Designing a nanobody against an Epilithonimonas hungarica sorting domain protein

A tryptophan at the very end of the target chain offered a broad aromatic surface to our binder, a nanobody. The target was the Por secretion system C-terminal sorting domain-containing protein of Epilithonimonas hungarica.

Target sequence: MGIVALMNIKNSIKVYPNPVSAGNQYTVNITWDGPALNQIYNLQVYNGNGGYVFGYQPTNGINYTTFSLQNQLPGIFIVNFTLNTGQVISKNILKW

Starting nanobody: EVQLVESGGGLVQAGGSLRLSCVASGIILEDRIMAWYRQPPGNERDWVATIYGDRTLYADSVKGRFTVSRDNAKNTLYLQMNSLEPEDTATYYCWDFDLSIWGQGTLVTVSS

Predicted complex (target, then binder):
């Protein structure tokens, strides 16, 4: 899949709130629709040291997941979305 | 094209100080989430500090010794490094949160 198509998929994935804070018990929401709908094989979240935090494998028709960073140190987290093509796109989360 | 360019690295004696700079072009740094990382020789990149607005976060290993700041008029991010130790020897990188882009890095060598 080409660069423009990957960018369209990446831009249709929303991660919020970002930064995430104590006001919502560090709950992160991830939605995907439009170009990203039914394109995500799995997603995996890593902390700043490369430690695994959370993972989710959507089934067709599902476009939402949520998880908490309550038990993690403040800092930057990476969400890797592995697409059905095997390609990976990433988004960053700041726990403040 | 967006670019981040680090400078200010060099050789310094233990206990000394250095100030690193990261000049941005193609973006305005004000109100962006920015970070410093470092890669010690033969090791992975480690997070050092993050700045967003008036708030800063630091890795435990550098708290009280390092200060991140920003000069909006010069579109430049700074890392003031005090009380340097040999373990601070690394290539230091500036990084933008939204774009996930890196600078080329600047080498800091701390001799005992």
């Amino acid at each position: 899949m080409g660069i423009v198509a990957l960018m369209n998929i990446k831009n249709s994935i929303k991660v919020y709130p970002n930064p995430v804070s104590a006001g919502n018990q560090y709950t992160v929401n991830i939605t995907w629709d439009g170009p990203a709908l039914n394109q995500i094989y799995n997603l995996q979240v890593y902390n700043g040291n490369g430690g695994y935090v959370f993972g989710y494998q959507p089934t067709n028709g599902i476009n939402y997941t949520t998880f908490s960073l309550q038990n993690q140190l403040p800092g930057i987290f990476i969400v890797n979305f592995t697409l059905n093509t095997g390609q990976v796109i990433s988004k960053n989360i700041l726990k403040w | 094209e967006v670019q981040l360019v680090e400078s200010g690295g060099g050789l310094v004696q233990a206990g000394g100080s250095l100030r690193l700079s990261c000049v941005a072009s193609g973006i305005i740094l004000e109100d962006r989430i920015m970070a410093w990382y470092r890669q010690p020789p033969g090791n992975e990149r480690d997070w050092v500090a993050t700045i967003y607005g008036d708030r800063t976060l630091y890795a435990d290993s550098v708290k009280g010794r390092f200060t991140v700041s920003r000069d909006n008029a010069k579109n430049t991010l700074y890392l003031q490094m005090n009380s340097l130790e040999p373990e601070d020897t690394a290539t230091y990188y500036c990084w933008d949160f939204d774009l996930s882009i890196w600078g080329q890095g600047t080498l800091v060598t701390v001799s005992s």

All structures and binding outcomes were computed, not measured. Numbering runs sequentially along each chain, rather than by an antibody scheme.

Initially, that tryptophan, W96, met the binder's CDR2 residues Y52, R55 and L57. CDR1 reached target L94 through I33, while W95, F97 and S100 of CDR3 gathered around target N92. Each variant was built on the best design so far, which we'll call the baseline.

1. As a result of L57V, predicted affinity decreased. The binder's leucine had rested against target P74 and W96, and with valine no reliable binding arrangement emerged. The shorter side chain may have fitted less well in this version of CDR2.

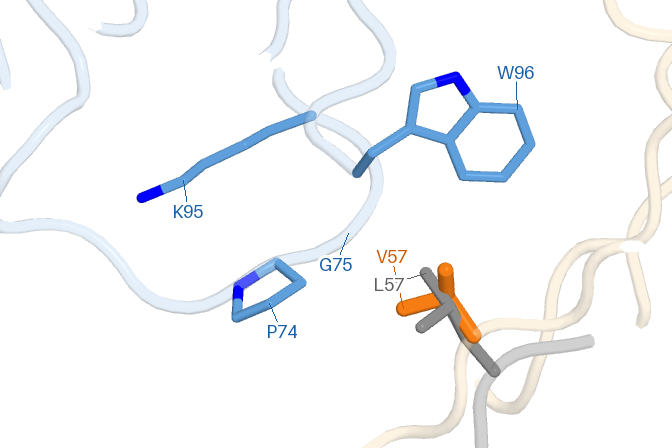
L57V is shown with the old side chain in gray, the new one in orange, and target P74, G75, K95 and W96 in blue. The close-ups each come from a single predicted structure, whose polar contacts are dashed; the text goes by what most predictions agree on, which may be fewer bonds.

2. Introduced into the baseline, S100V produced a loss in predicted binding. The CDR3 serine had hydrogen-bonded to target N92. Valine's side chain cannot do that, a plausible cause, although the new complex was too uncertain to inspect.

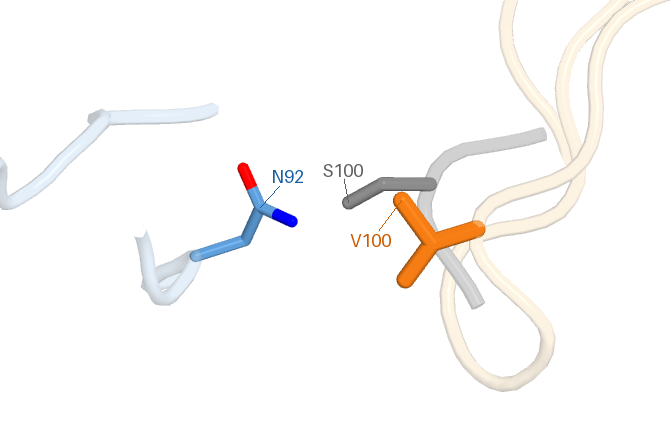
S100V is shown beside target N92.

3. Against the target, the I28T+L57A variant was predicted to perform worse than the baseline. Binder I28, in CDR1, had made no consistent contact, whereas L57 had lain against target P74 and W96. Trimming the leucine seemed the likelier cause, but neither replacement was tested alone, and the variant could not be placed reliably.

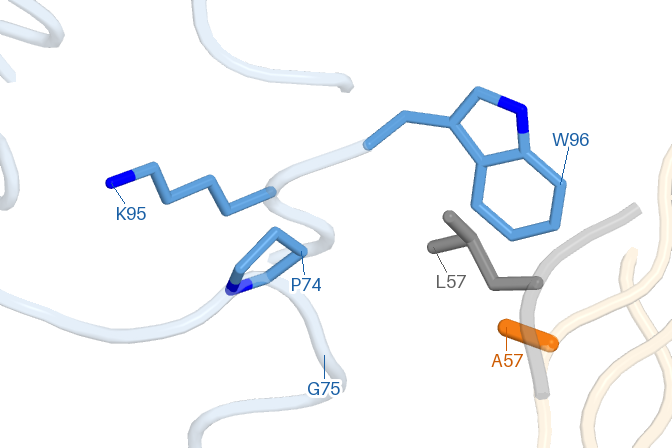
L57A is shown with target P74, G75, K95 and W96.

4. Relative to the baseline, R55Q made the nanobody a poorer predicted binder. Arginine had packed against target W96, and its flat, positive end generally suits aromatic rings. Shorter, neutral glutamine may have lost that advantage, though its contacts could not be determined.

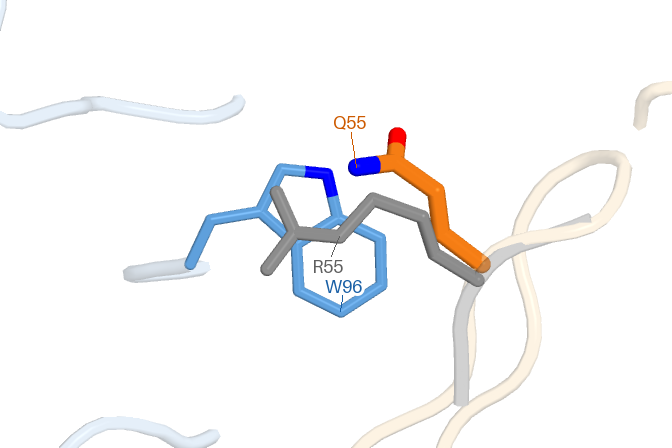
R55Q appears beside target W96.

5. Following F97L, predicted affinity stayed about level with the baseline, and the replacement was not kept. Phenylalanine had touched target N18, I76, N92, I93 and L94. Leucine retained the packing on I76 and N92 and the backbone hydrogen bond to N92, while binder Y37 gained contact with target I76. A smaller hydrophobic residue apparently sufficed, perhaps helped by that new contact.

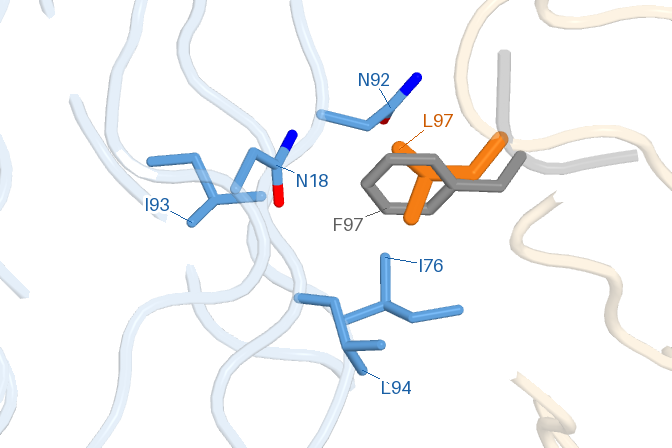
F97L is shown among target N18, I76, N92, I93 and L94.

6. Once I33L was made, the modelled interaction was weakened, leaving no dependable pose. This CDR1 isoleucine had leaned on target L94. Leucine has the same size but branches differently, so shape probably mattered here.

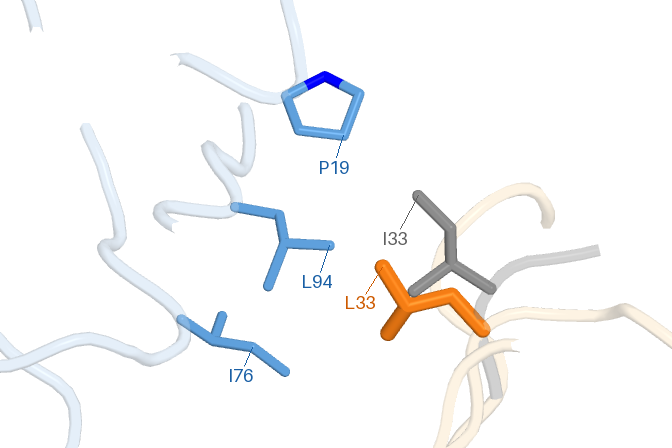
I33L appears with target P19, I76 and L94.

7. With R55F, computed affinity fell. A phenyl ring could in principle stack on target W96, where arginine had rested, but no convincing complex formed. Together with the glutamine result, this suggested a need for arginine's reach or charge.

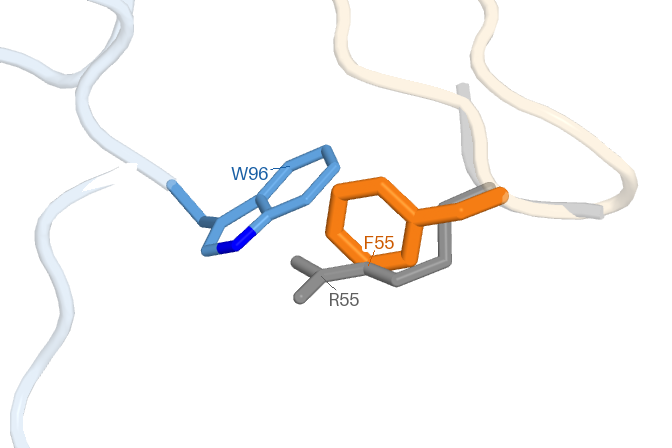
R55F is shown next to target W96.

8. Putting L57D into the baseline produced a loss in predicted binding, with the binder's placement unresolved. Aspartate brought a charge to the position that had covered target P74 and W96, and those largely nonpolar rings probably offered little compensation for stripping away its water.

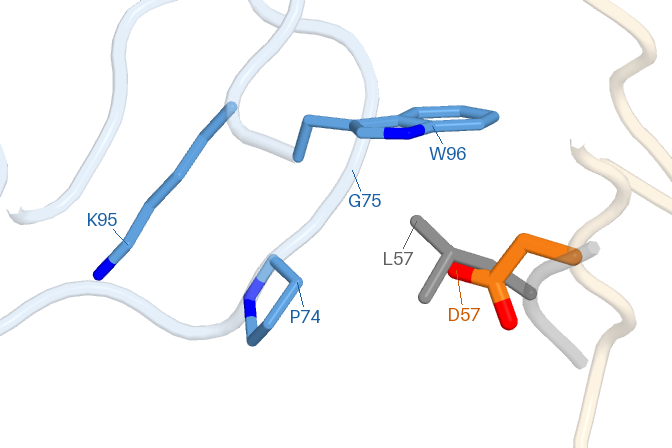
L57D appears with target P74, G75, K95 and W96.

9. The L57D+W95L variant performed worse than the baseline in the predictions and found no clear pose. It repeated the aspartate and shrank binder W95, which had packed against target I76 and N92. Because L57D was already unfavorable alone, the tryptophan's importance remained open.

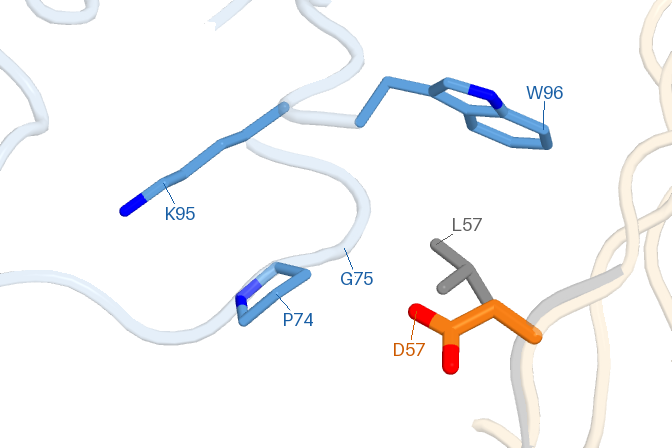
L57D is shown near target P74, G75, K95 and W96, with the variant laid onto the earlier design's pose.

10. Compared with the baseline, F97H made a poorer predicted binder, whose contacts were uncertain. Histidine kept a ring but added polarity where phenylalanine had met target I76, I93 and L94. Since leucine had been tolerated, hydrophobicity seemed to matter more than aromaticity.

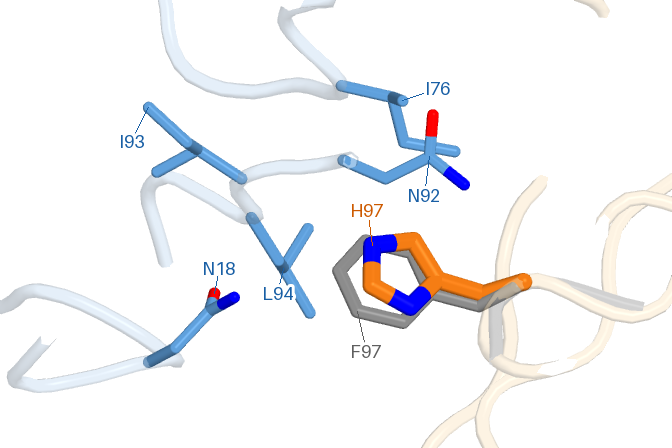
F97H is overlaid on the earlier design's pose, among target N18, I76, N92, I93 and L94.

11. Expected affinity following A35I dropped below that of the baseline. This CDR1 alanine had only grazed target I76. Isoleucine might have crowded the interface or the binder's own neighboring residues, but there was no trustworthy structure to settle the question.

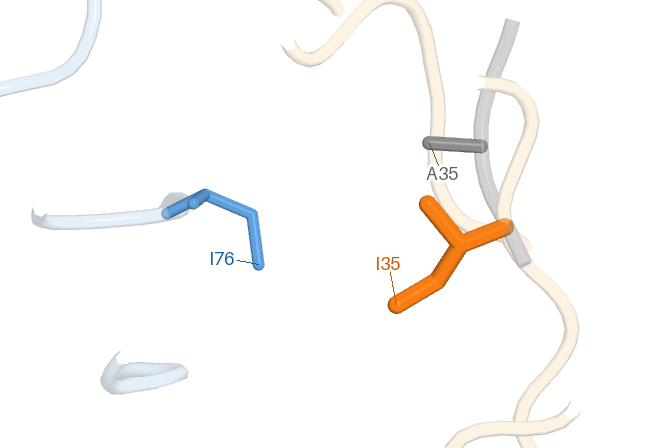
A35I is shown beside target I76.

12. Once T56S+F97T was introduced, the predicted interaction was undermined, and the pose became uncertain. Binder T56 had merely brushed target W96, whereas F97 had covered the patch around target I76 and L94. Small, polar threonine probably covered it poorly, although the two replacements were not separated.

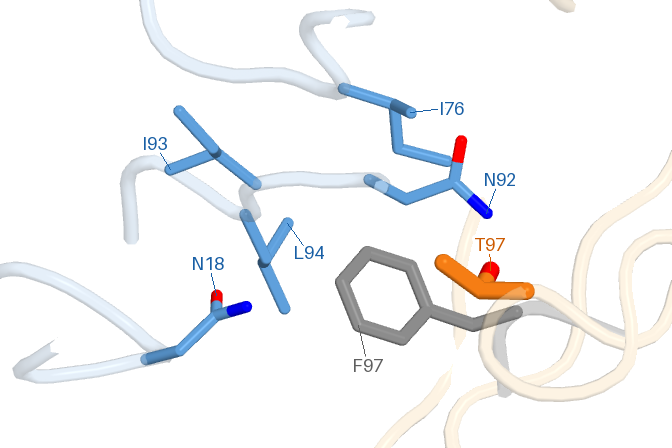
F97T is overlaid on the earlier design's pose, with target N18, I76, N92, I93 and L94.

13. As a result of Y52G, predicted affinity increased greatly, and this variant became the baseline. The CDR2 tyrosine had pressed against target P19 and W96, while glycine scarcely reached W96. The contacts alone did not explain the gain. Removing the ring may have relieved crowding, or glycine's flexibility may have let the loop settle better.

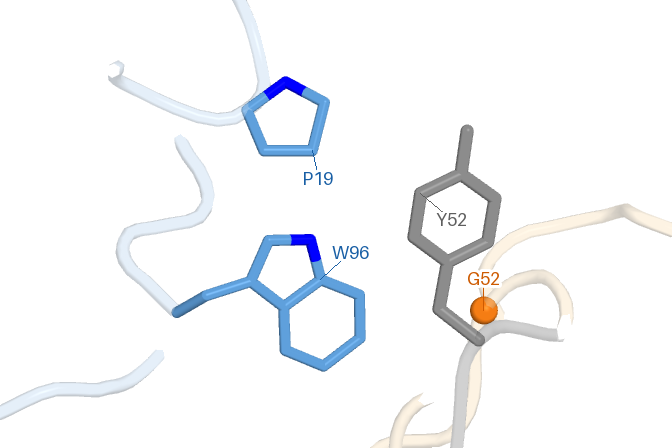
Y52G appears with target P19 and W96.

14. Added to the baseline carrying G52, L57V+S100E produced a large gain in predicted binding, and both replacements were carried forward. Glutamate kept a hydrogen bond to target N92 and added a salt bridge to target K10. Valine held on to target P74 and W96 and also met G75. In the binder's framework, D46 gained packing and a hydrogen bond with target N49, and W47 formed a backbone-to-backbone hydrogen bond with target G48. Meanwhile, binder I33 and W95 lost their respective contacts with target P19 and I76. Recall that L57V alone had been unfavorable in the starting design. Its effect may have changed with its surroundings, or glutamate may have outweighed it, so the credit belonged to the pair.

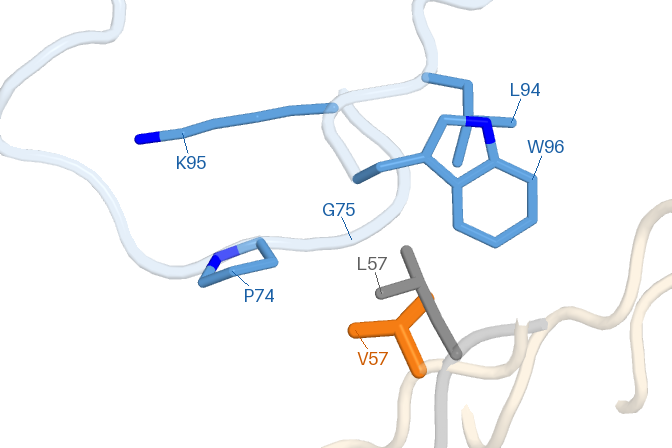
L57V is shown with target P74, G75, L94, K95 and W96.

15. Against the target, the R55D variant was predicted to perform far worse than the baseline. Arginine had still been lying against target W96, and aspartate yielded no credible pose. Being short and negative, it lacked both the reach and the positive charge that seemed useful here.

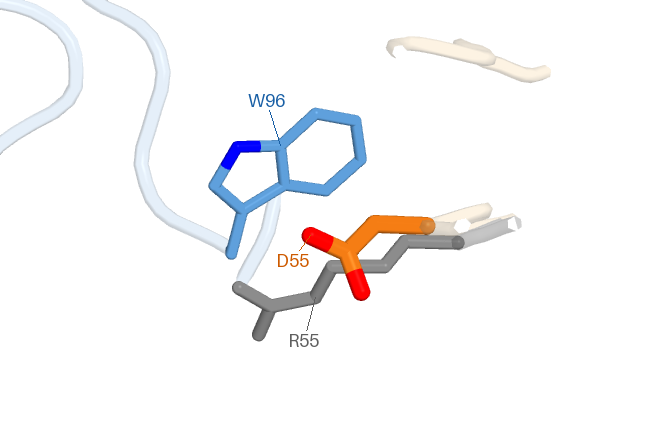
R55D appears next to target W96.

16. Relative to the baseline, V57S made the nanobody a much poorer predicted binder. Serine kept contact with target W96 but lost P74 and G75. The links from binder D46 to target N49 also disappeared, as did the backbone bond from binder W47 to target G48. Binder I33 regained target P19 and binder D60 hydrogen-bonded to target N49, apparently without compensating. Nonpolar packing at position 57 may thus have helped hold the framework against the target.

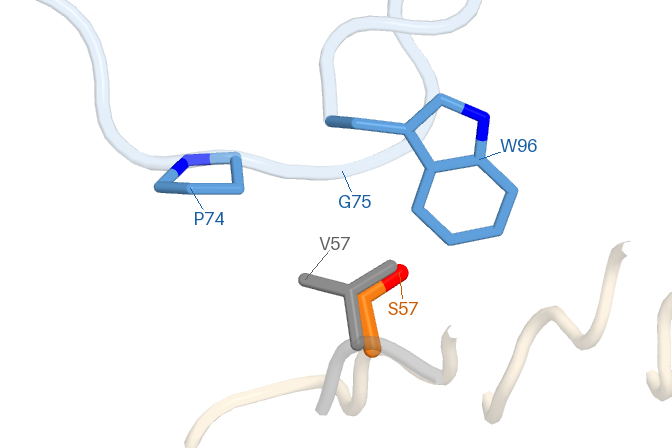
V57S is shown with target P74, G75 and W96.

The best design overall was variant 14, carrying Y52G+L57V+S100E. Its interface was modelled with confidence, and it was predicted to bind far better than the starting nanobody.

Final sequence: EVQLVESGGGLVQAGGSLRLSCVASGIILEDRIMAWYRQPPGNERDWVATIGGDRTVYADSVKGRFTVSRDNAKNTLYLQMNSLEPEDTATYYCWDFDLEIWGQGTLVTVSS

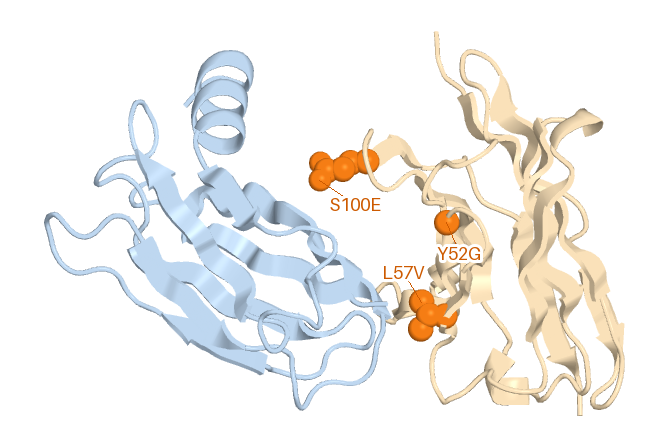
The whole final complex is shown with the target in pale blue, the binder in pale orange, and the Y52G+L57V+S100E positions as orange spheres.

So what did this target want from a binder? Around target W96 and P74, the predictions favored arginine at binder position 55, a nonpolar side chain at 57, and glycine over tyrosine at 52. On the patch formed by target I76 and L94, they favored isoleucine at 33 and a hydrophobic residue at 97, either phenylalanine or, in the starting design, leucine. At 100, they favored a hydrogen-bonding partner for target N92, with glutamate, introduced alongside V57, also reaching target K10. Binder D46, W47, T50 and W95 completed the interface, though none was varied alone.

The predictions argued against polar or charged residues at 57, polar ones at 97, valine at 100, leucine at 33, isoleucine's added bulk at 35, and giving up the arginine that lay against the target's terminal tryptophan.